A tyrosine on a strand of the ATP synthase F0F1 epsilon subunit from Thermosipho marks one side of the site considered here. Beside it lies a proline-containing loop, and nearby strands display isoleucines, a phenylalanine and a histidine.

The target has this sequence: MRLKIYYPNGLYFDKEVDIVTVRTEVGEMGILKDRAPIIAKLKVDKVIAKKNDEKFEYIVDDGFLHCDGENVIIITEDVKDEINPHEYLGG

The starting design is a helical minibinder of 89 residues: NLAERRNKEFLKFVKDFYNLIMYLINSVKSPKIKEELISIMKARLFLAVVTYVEGFPGASPEIKEIARLFKEGKDDEAIKKLVKLIRQQ

Here is the predicted structure of the unmutated complex.
Amino acid sequence: MRLKIYYPNGLYFDKEVDIVTVRTEVGEMGILKDRAPIIAKLKVDKVIAKKNDEKFEYIVDDGFLHCDGENVIIITEDVKDEINPHEYLGG
Amino acid sequence: NLAERRNKEFLKFVKDFYNLIMYLINSVKSPKIKEELISIMKARLFLAVVTYVEGFPGASPEIKEIARLFKEGKDDEAIKKLVKLIRQQ
């Protein structure tokens, strides 16, 4: 399935993935291919996507997730890589 | 009552979604991405309203009318009415 993350500067992420895990207002949610269509409001938390043995981790601000079985679309006010420059300074 | 509360909560969800996606639409510089977000907005408003009405007999008359307009292919009219309705919240 295809994960796309949109934020104010455009398209942040666009890649084929096997599973997407998010935090919603009602709890943690795992999204696999062929899941029934859903729209959910996201919490300020991690979005985790996996393709085979590759893992992608991002922090999203408040946002929305939509899925239709083939596409997972996240819109968010802000998104960043969990790894940030401050990790190199924290030694 | 419970039906009135559910209608209000639904409209708040739609309002929050609409405000965010319109912010992105107005912020992005790429015309291609802007068109993609507009398409996503229209499709998701259609889905949200129609599935809400089909799944909840207590949907308000205003929400039911918007769902009817979407089903008739009058998307722009439906969205205009929806935007007016969510701004009353």

All structures and binding effects below are computed estimates that await experimental testing.

The binder's first helix lays F13, F17, L20 and L24 across the target from I39 and F64 to I75 and P8. Its second helix surrounds the target tyrosine, Y6, with I33, E36, L37 and I40. Each variant is made from the best design so far, called the working design, and is compared with it.

The first variant combines L20F, L24K and I40T, and is predicted to be a far worse binder. In the starting design, both leucines lie against target I75, and binder I40 touches target Y6 and I73. The variant cannot be placed reliably on the target. Added bulk, a charge among nonpolar groups and lost hydrophobic surface could each contribute.

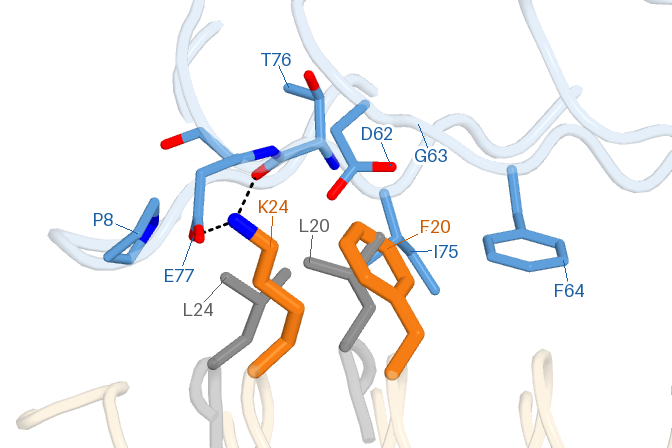
L20F and L24K near target P8, F64 and I75, with old side chains in gray, new ones in orange and target residues in blue. Only one of the repeated predictions is pictured each time, with dashes for its possible hydrogen bonds; only those that persist from model to model count as bonds in the text.

The binder bearing L24V is expected to hold the target less well than the working design. Valine, a carbon shorter than leucine, still meets target Y7, P8 and I75 but no longer reaches Y6. Binder F17 also parts from target I75, and binder L20 from target T76, so the leucine stays.

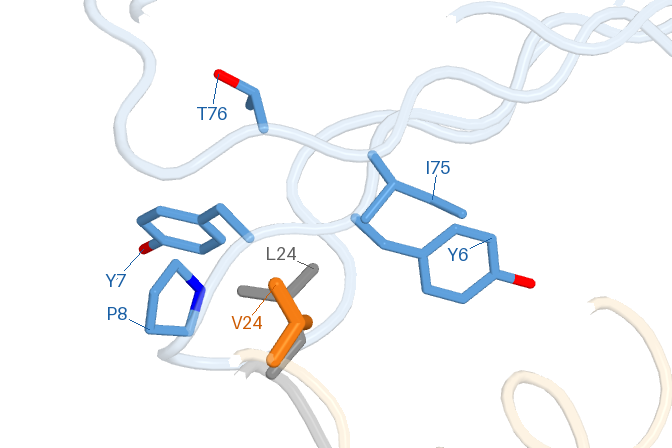
L24V beside target Y6, Y7, P8 and I75.

Together, F13L, L20I and E36R greatly weaken predicted binding. The original F13 and L20 flank target F64, while binder E36 forms a hydrogen bond with target Y6. The mutations thus alter both ends of the interface, and with no dependable model of the new complex, their effects cannot be separated.

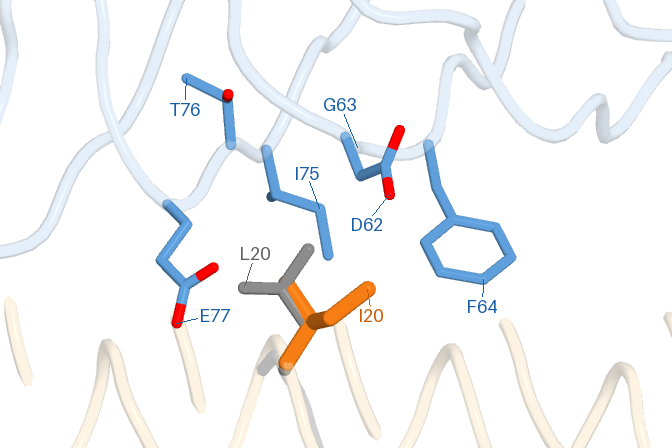
L20I, with the variant overlaid on the earlier design's pose, near target F64, I75, T76 and E77.

For L24S, I33T and R44L, the computed consequence is a large loss in complex formation. Binder L24 and I33 normally meet at target Y6, and binder R44 lies along target I39 and H66. No convincing bound arrangement emerges. The small, polar serine and threonine may cover the tyrosine poorly, although neither is tested alone.

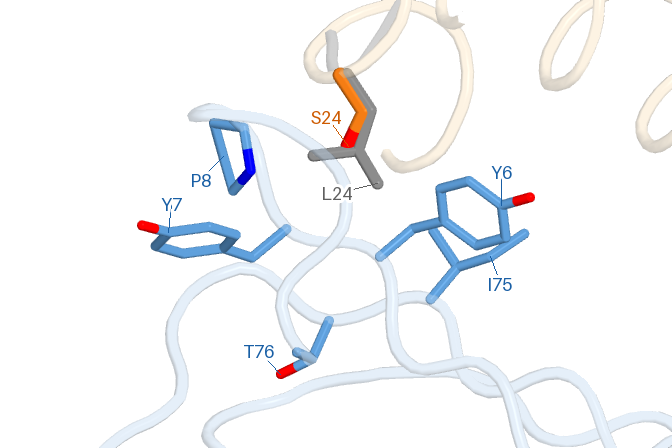
L24S beside target Y6, Y7, P8 and I75.

Y52F is, by prediction, a neutral change. It removes a hydroxyl from the binder's second helix at a position where neither ring makes lasting contact with the target. The working design keeps its tyrosine.

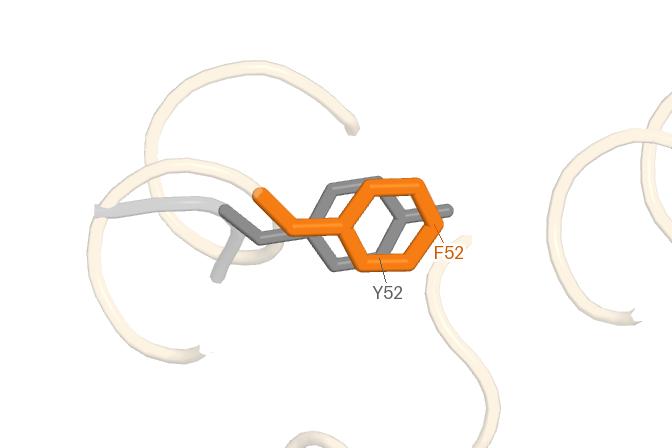
Y52F, with no target residue near enough to be drawn.

A binder carrying L24F is modelled to bind far worse than the working design. Leucine fits among target Y6, Y7, P8 and I75, whereas the phenylalanine variant finds no well-defined position on the target. Both side chains are hydrophobic, which suggests that a broad, rigid ring is too large for this space.

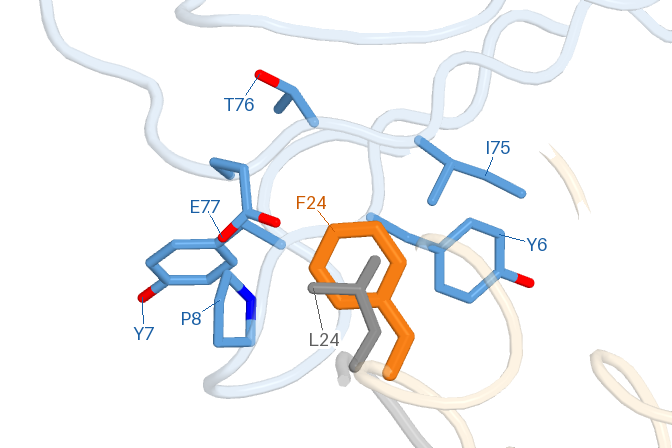
L24F among target Y6, Y7, P8 and I75.

L37Q sharply weakens predicted binding. The leucine rests against target Y6, and with glutamine the geometry of the complex becomes uncertain. An amide is costly to bury without hydrogen-bond partners, so it may disturb either the packing around the tyrosine or the binder's own fold.

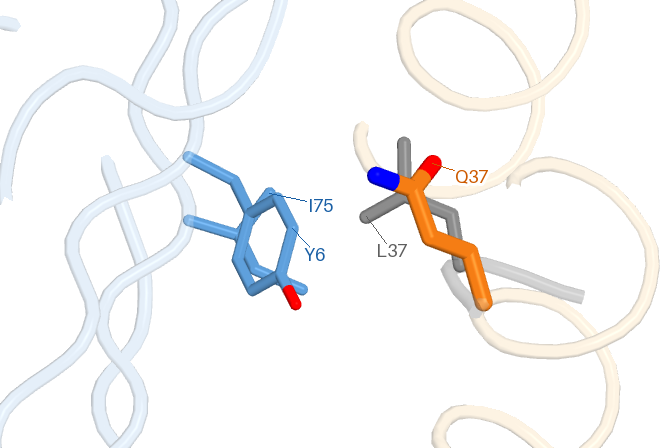
L37Q near target Y6 and I75.

With R44Y, the expected effect on complex formation is a gain. Tyrosine keeps the arginine's contacts with target I39 and H66 and also reaches F64. Binder L47 now meets target P37 and I39, although binder D16 and L20 lose their packing against target F64 and G63, respectively. An uncharged side chain may suit this largely nonpolar patch better than arginine does. R44Y enters the working design.

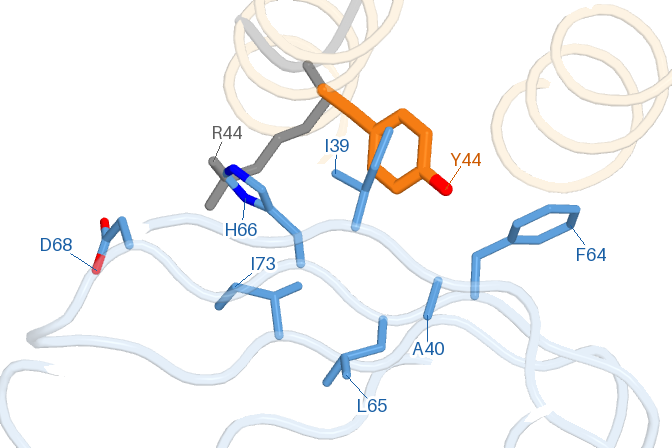
R44Y beside target I39, F64 and H66.

The combination of F13L, F17Y and Y23I is probably neutral for predicted binding. Binder L13 loses target I39 and only grazes K41 and F64, binder Y17 retains target F64 and I75, and binder I23 lets go of target P8. The hydrogen bond to the P8 backbone passes from binder V28 to S27. These contacts do not explain why the thinner packing is tolerated, and the mutations are not kept.

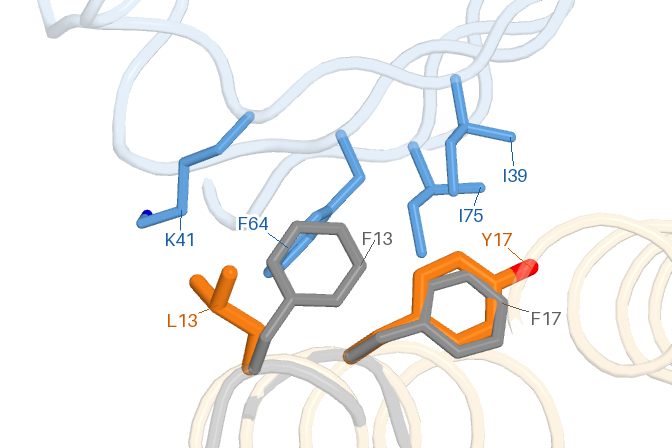
F13L and F17Y near target I39, K41, F64 and I75.

The binder bearing E36K is predicted to attach less well than the working design. Glutamate both lies against target Y6 and forms a hydrogen bond with it, whereas lysine hardly reaches it. A carboxylate can accept a hydrogen bond from the tyrosine hydroxyl and a charged amine cannot, which plausibly accounts for the difference.

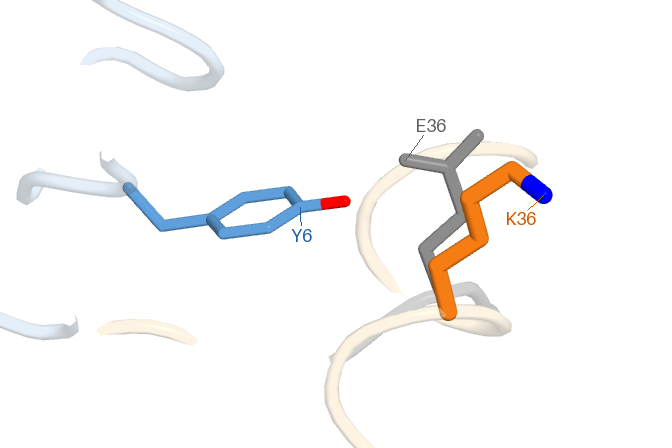
E36K beside target Y6.

I21R, Y44L and K80E together weaken computed binding by a wide margin. Binder R21 only skims target I75, against which isoleucine packs. Binder L44 keeps target I39 and H66 but loses F64, and binder position 80 has no lasting target contact in either form. Either interface change could be responsible, as could an effect on the binder's fold.

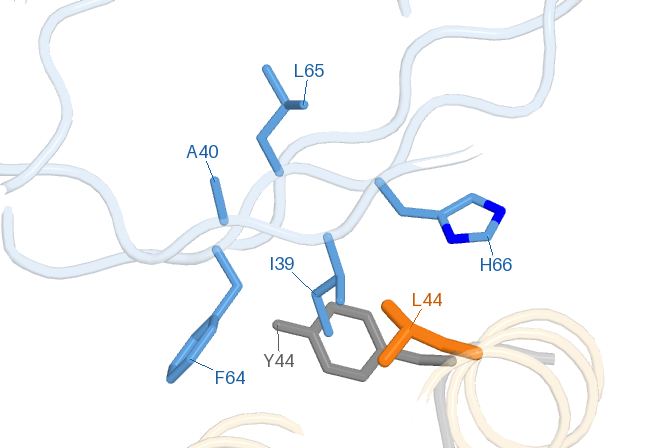
Y44L beside target I39, F64 and H66.

R5K makes no appreciable difference to modelled complex formation. It preserves a positive charge early in the binder's first helix, where neither side chain engages the target. The arginine remains.

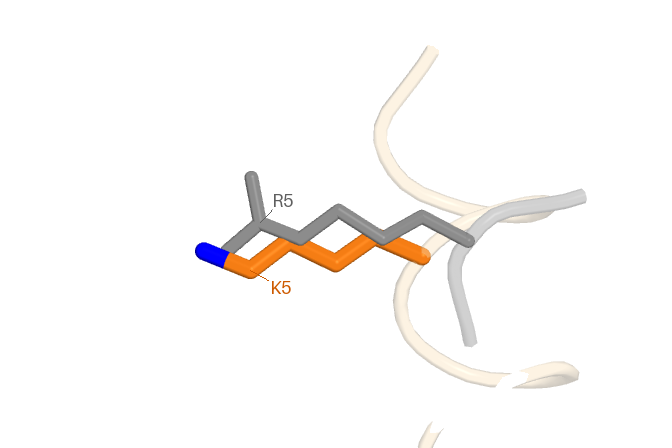
R5K, with no target residue within drawing range.

The set E9P, N19K and L24V is predicted to be roughly neutral. Binder positions 9 and 19 stay clear of the target. Valine again gives up target Y6, and binder F17 loses target I75, while binder V28 gains packing against target P8. Proline usually disrupts a helix, but no net penalty is apparent here. The working design is unchanged.

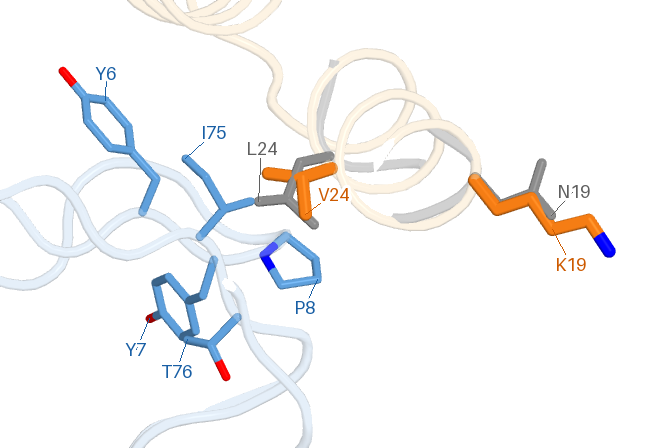
L24V and N19K, shown with target Y6, Y7, P8 and I75.

With L24V alone, now in the Y44 background, the binder is expected to hold the target about as well as the working design. As before, valine misses target Y6 and binder F17 leaves target I75, but binder V28 and L47 gain packing against target P8 and I38, respectively. These gains may offset the cost seen in the starting design, an example of how a mutation's effect can depend on its background. L24 is retained.

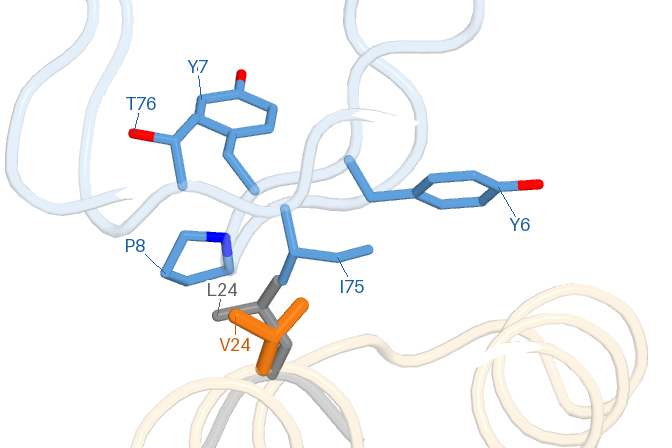
L24V near target Y6, Y7, P8 and I75.

Combining L20V, I33Y and E36K severely weakens predicted binding. Binder L20 ordinarily spans target F64 and I75 through E77, and binder I33 sits against target Y6, G10 and L11. The variant yields no trustworthy complex. E36K is unfavorable by itself, and shrinking one hydrophobic side chain while enlarging another may add to the cost.

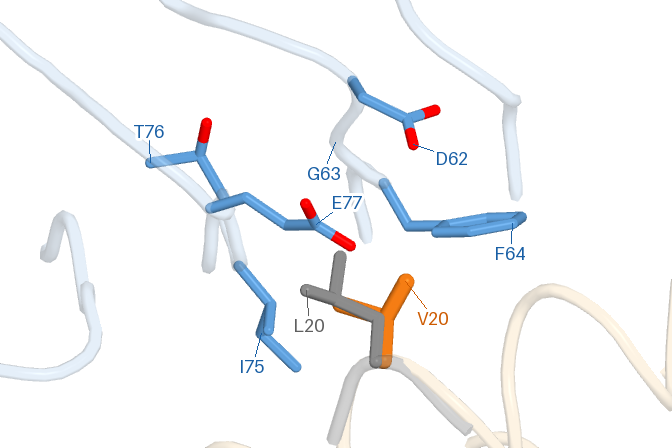
L20V near target F64, I75, T76 and E77.

For E9A, K32E and Y44S, the predicted consequence is a gain in complex formation. Serine trades the tyrosine's broad packing for a hydrogen bond to target H66. Binder F13, F17 and L47 acquire contacts with target A40, I39 and I38, respectively, perhaps because the smaller residue lets its neighbors settle closer. Binder positions 9 and 32 remain outside the interface but could act through helix stability or charge, so serine cannot take sole credit. All three mutations are carried forward.

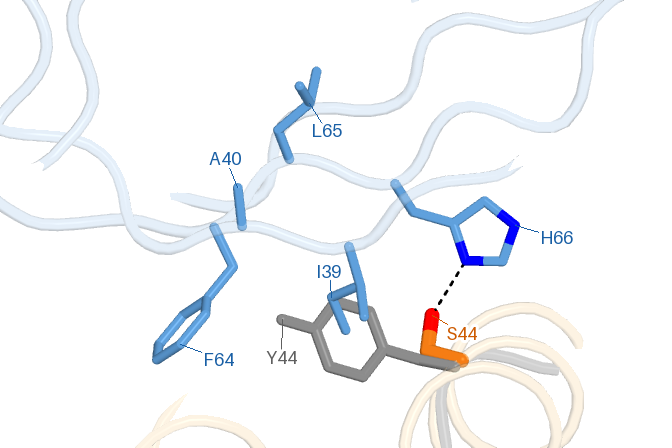
Y44S beside target I39, F64 and H66.

S27Y, I33T and A48Y give what is predicted to be a worse binder. Binder Y27 still touches target P8, and binder Y48 packs against target I39, which alanine only brushes. However, binder T33 loses target L11 while keeping Y6 and G10. Binder V28 also loses its backbone hydrogen bond to target P8, and binder F17 and L47 lose their newly acquired contacts. The added packing apparently fails to repay these losses.

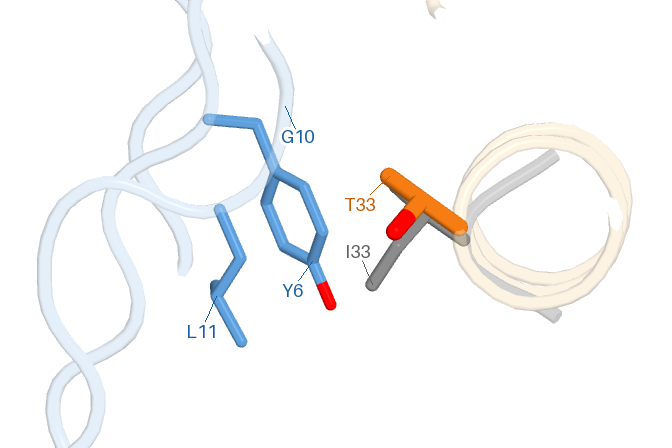
I33T beside target Y6, G10 and L11.

The binder bearing Y23F, S27T and L47I is computed to bind about as well as the working design. These conservative replacements preserve their partners: target P8 for the first two, and target P37, I38 and I39 for the third. Binder S44 and A48 gain packing against target I39 as binder F17 loses it. The backbone hydrogen bond from binder V28 also disappears, suggesting that it is dispensable. The variant is not adopted.

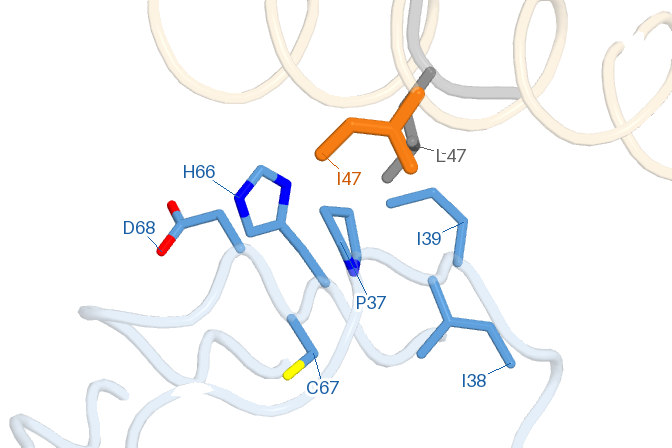
L47I near target P37, I38 and I39.

F13Y, V28L and A43N together greatly weaken modelled binding. Binder Y13 forms hydrogen bonds to the backbone of target I39 and A40, but of the phenylalanine's packing partners it keeps only F64. Binder L28 touches target N9 and G10 without the backbone bond to P8, and binder position 43 still only grazes target H66. Packing also lapses between binder I33 and target L11, and between binder E36 and target Y6. The new hydrogen bonds seem not to compensate for a looser fit.

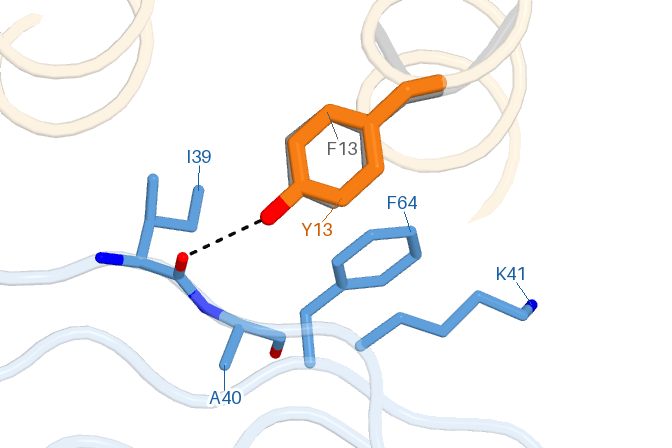
F13Y beside target I39, A40, K41 and F64.

The best design overall differs from the start by E9A, K32E and R44S. It is predicted to bind far better than the starting design, and its interface is modelled with confidence.

Its sequence is: NLAERRNKAFLKFVKDFYNLIMYLINSVKSPEIKEELISIMKASLFLAVVTYVEGFPGASPEIKEIARLFKEGKDDEAIKKLVKLIRQQ

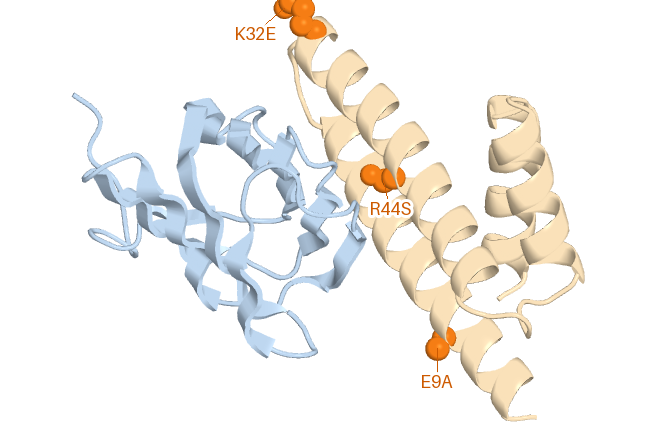
The final complex, with the target in pale blue, the binder in pale orange and the side chains that differ from the start as orange spheres.

The predictions favor a binder that covers target I39, F64 and I75 with closely fitting hydrophobic side chains, supplied here by F13, F17, L20 and I21. Binder position 24 calls for a medium-sized aliphatic residue: leucine serves throughout, valine is tolerated in some backgrounds, and phenylalanine is strongly disfavored. Around target Y6, the preferred binder residues are nonpolar I33, L37 and I40, with E36 as a hydrogen-bond acceptor. The evidence is firmest at binder positions 24, 36 and 37, where mutations are isolated.

Near target H66, the predictions favor an uncharged, hydroxyl-bearing residue at binder position 44, with serine in the best combination, and leucine or isoleucine at binder position 47 to cover target P37 through I39. Binder positions 5, 23 and 52 appear more permissive. The changes to avoid are lysine in place of the glutamate facing target Y6, polar or charged groups within the central hydrophobic contacts, and extra bulk where a leucine already fits.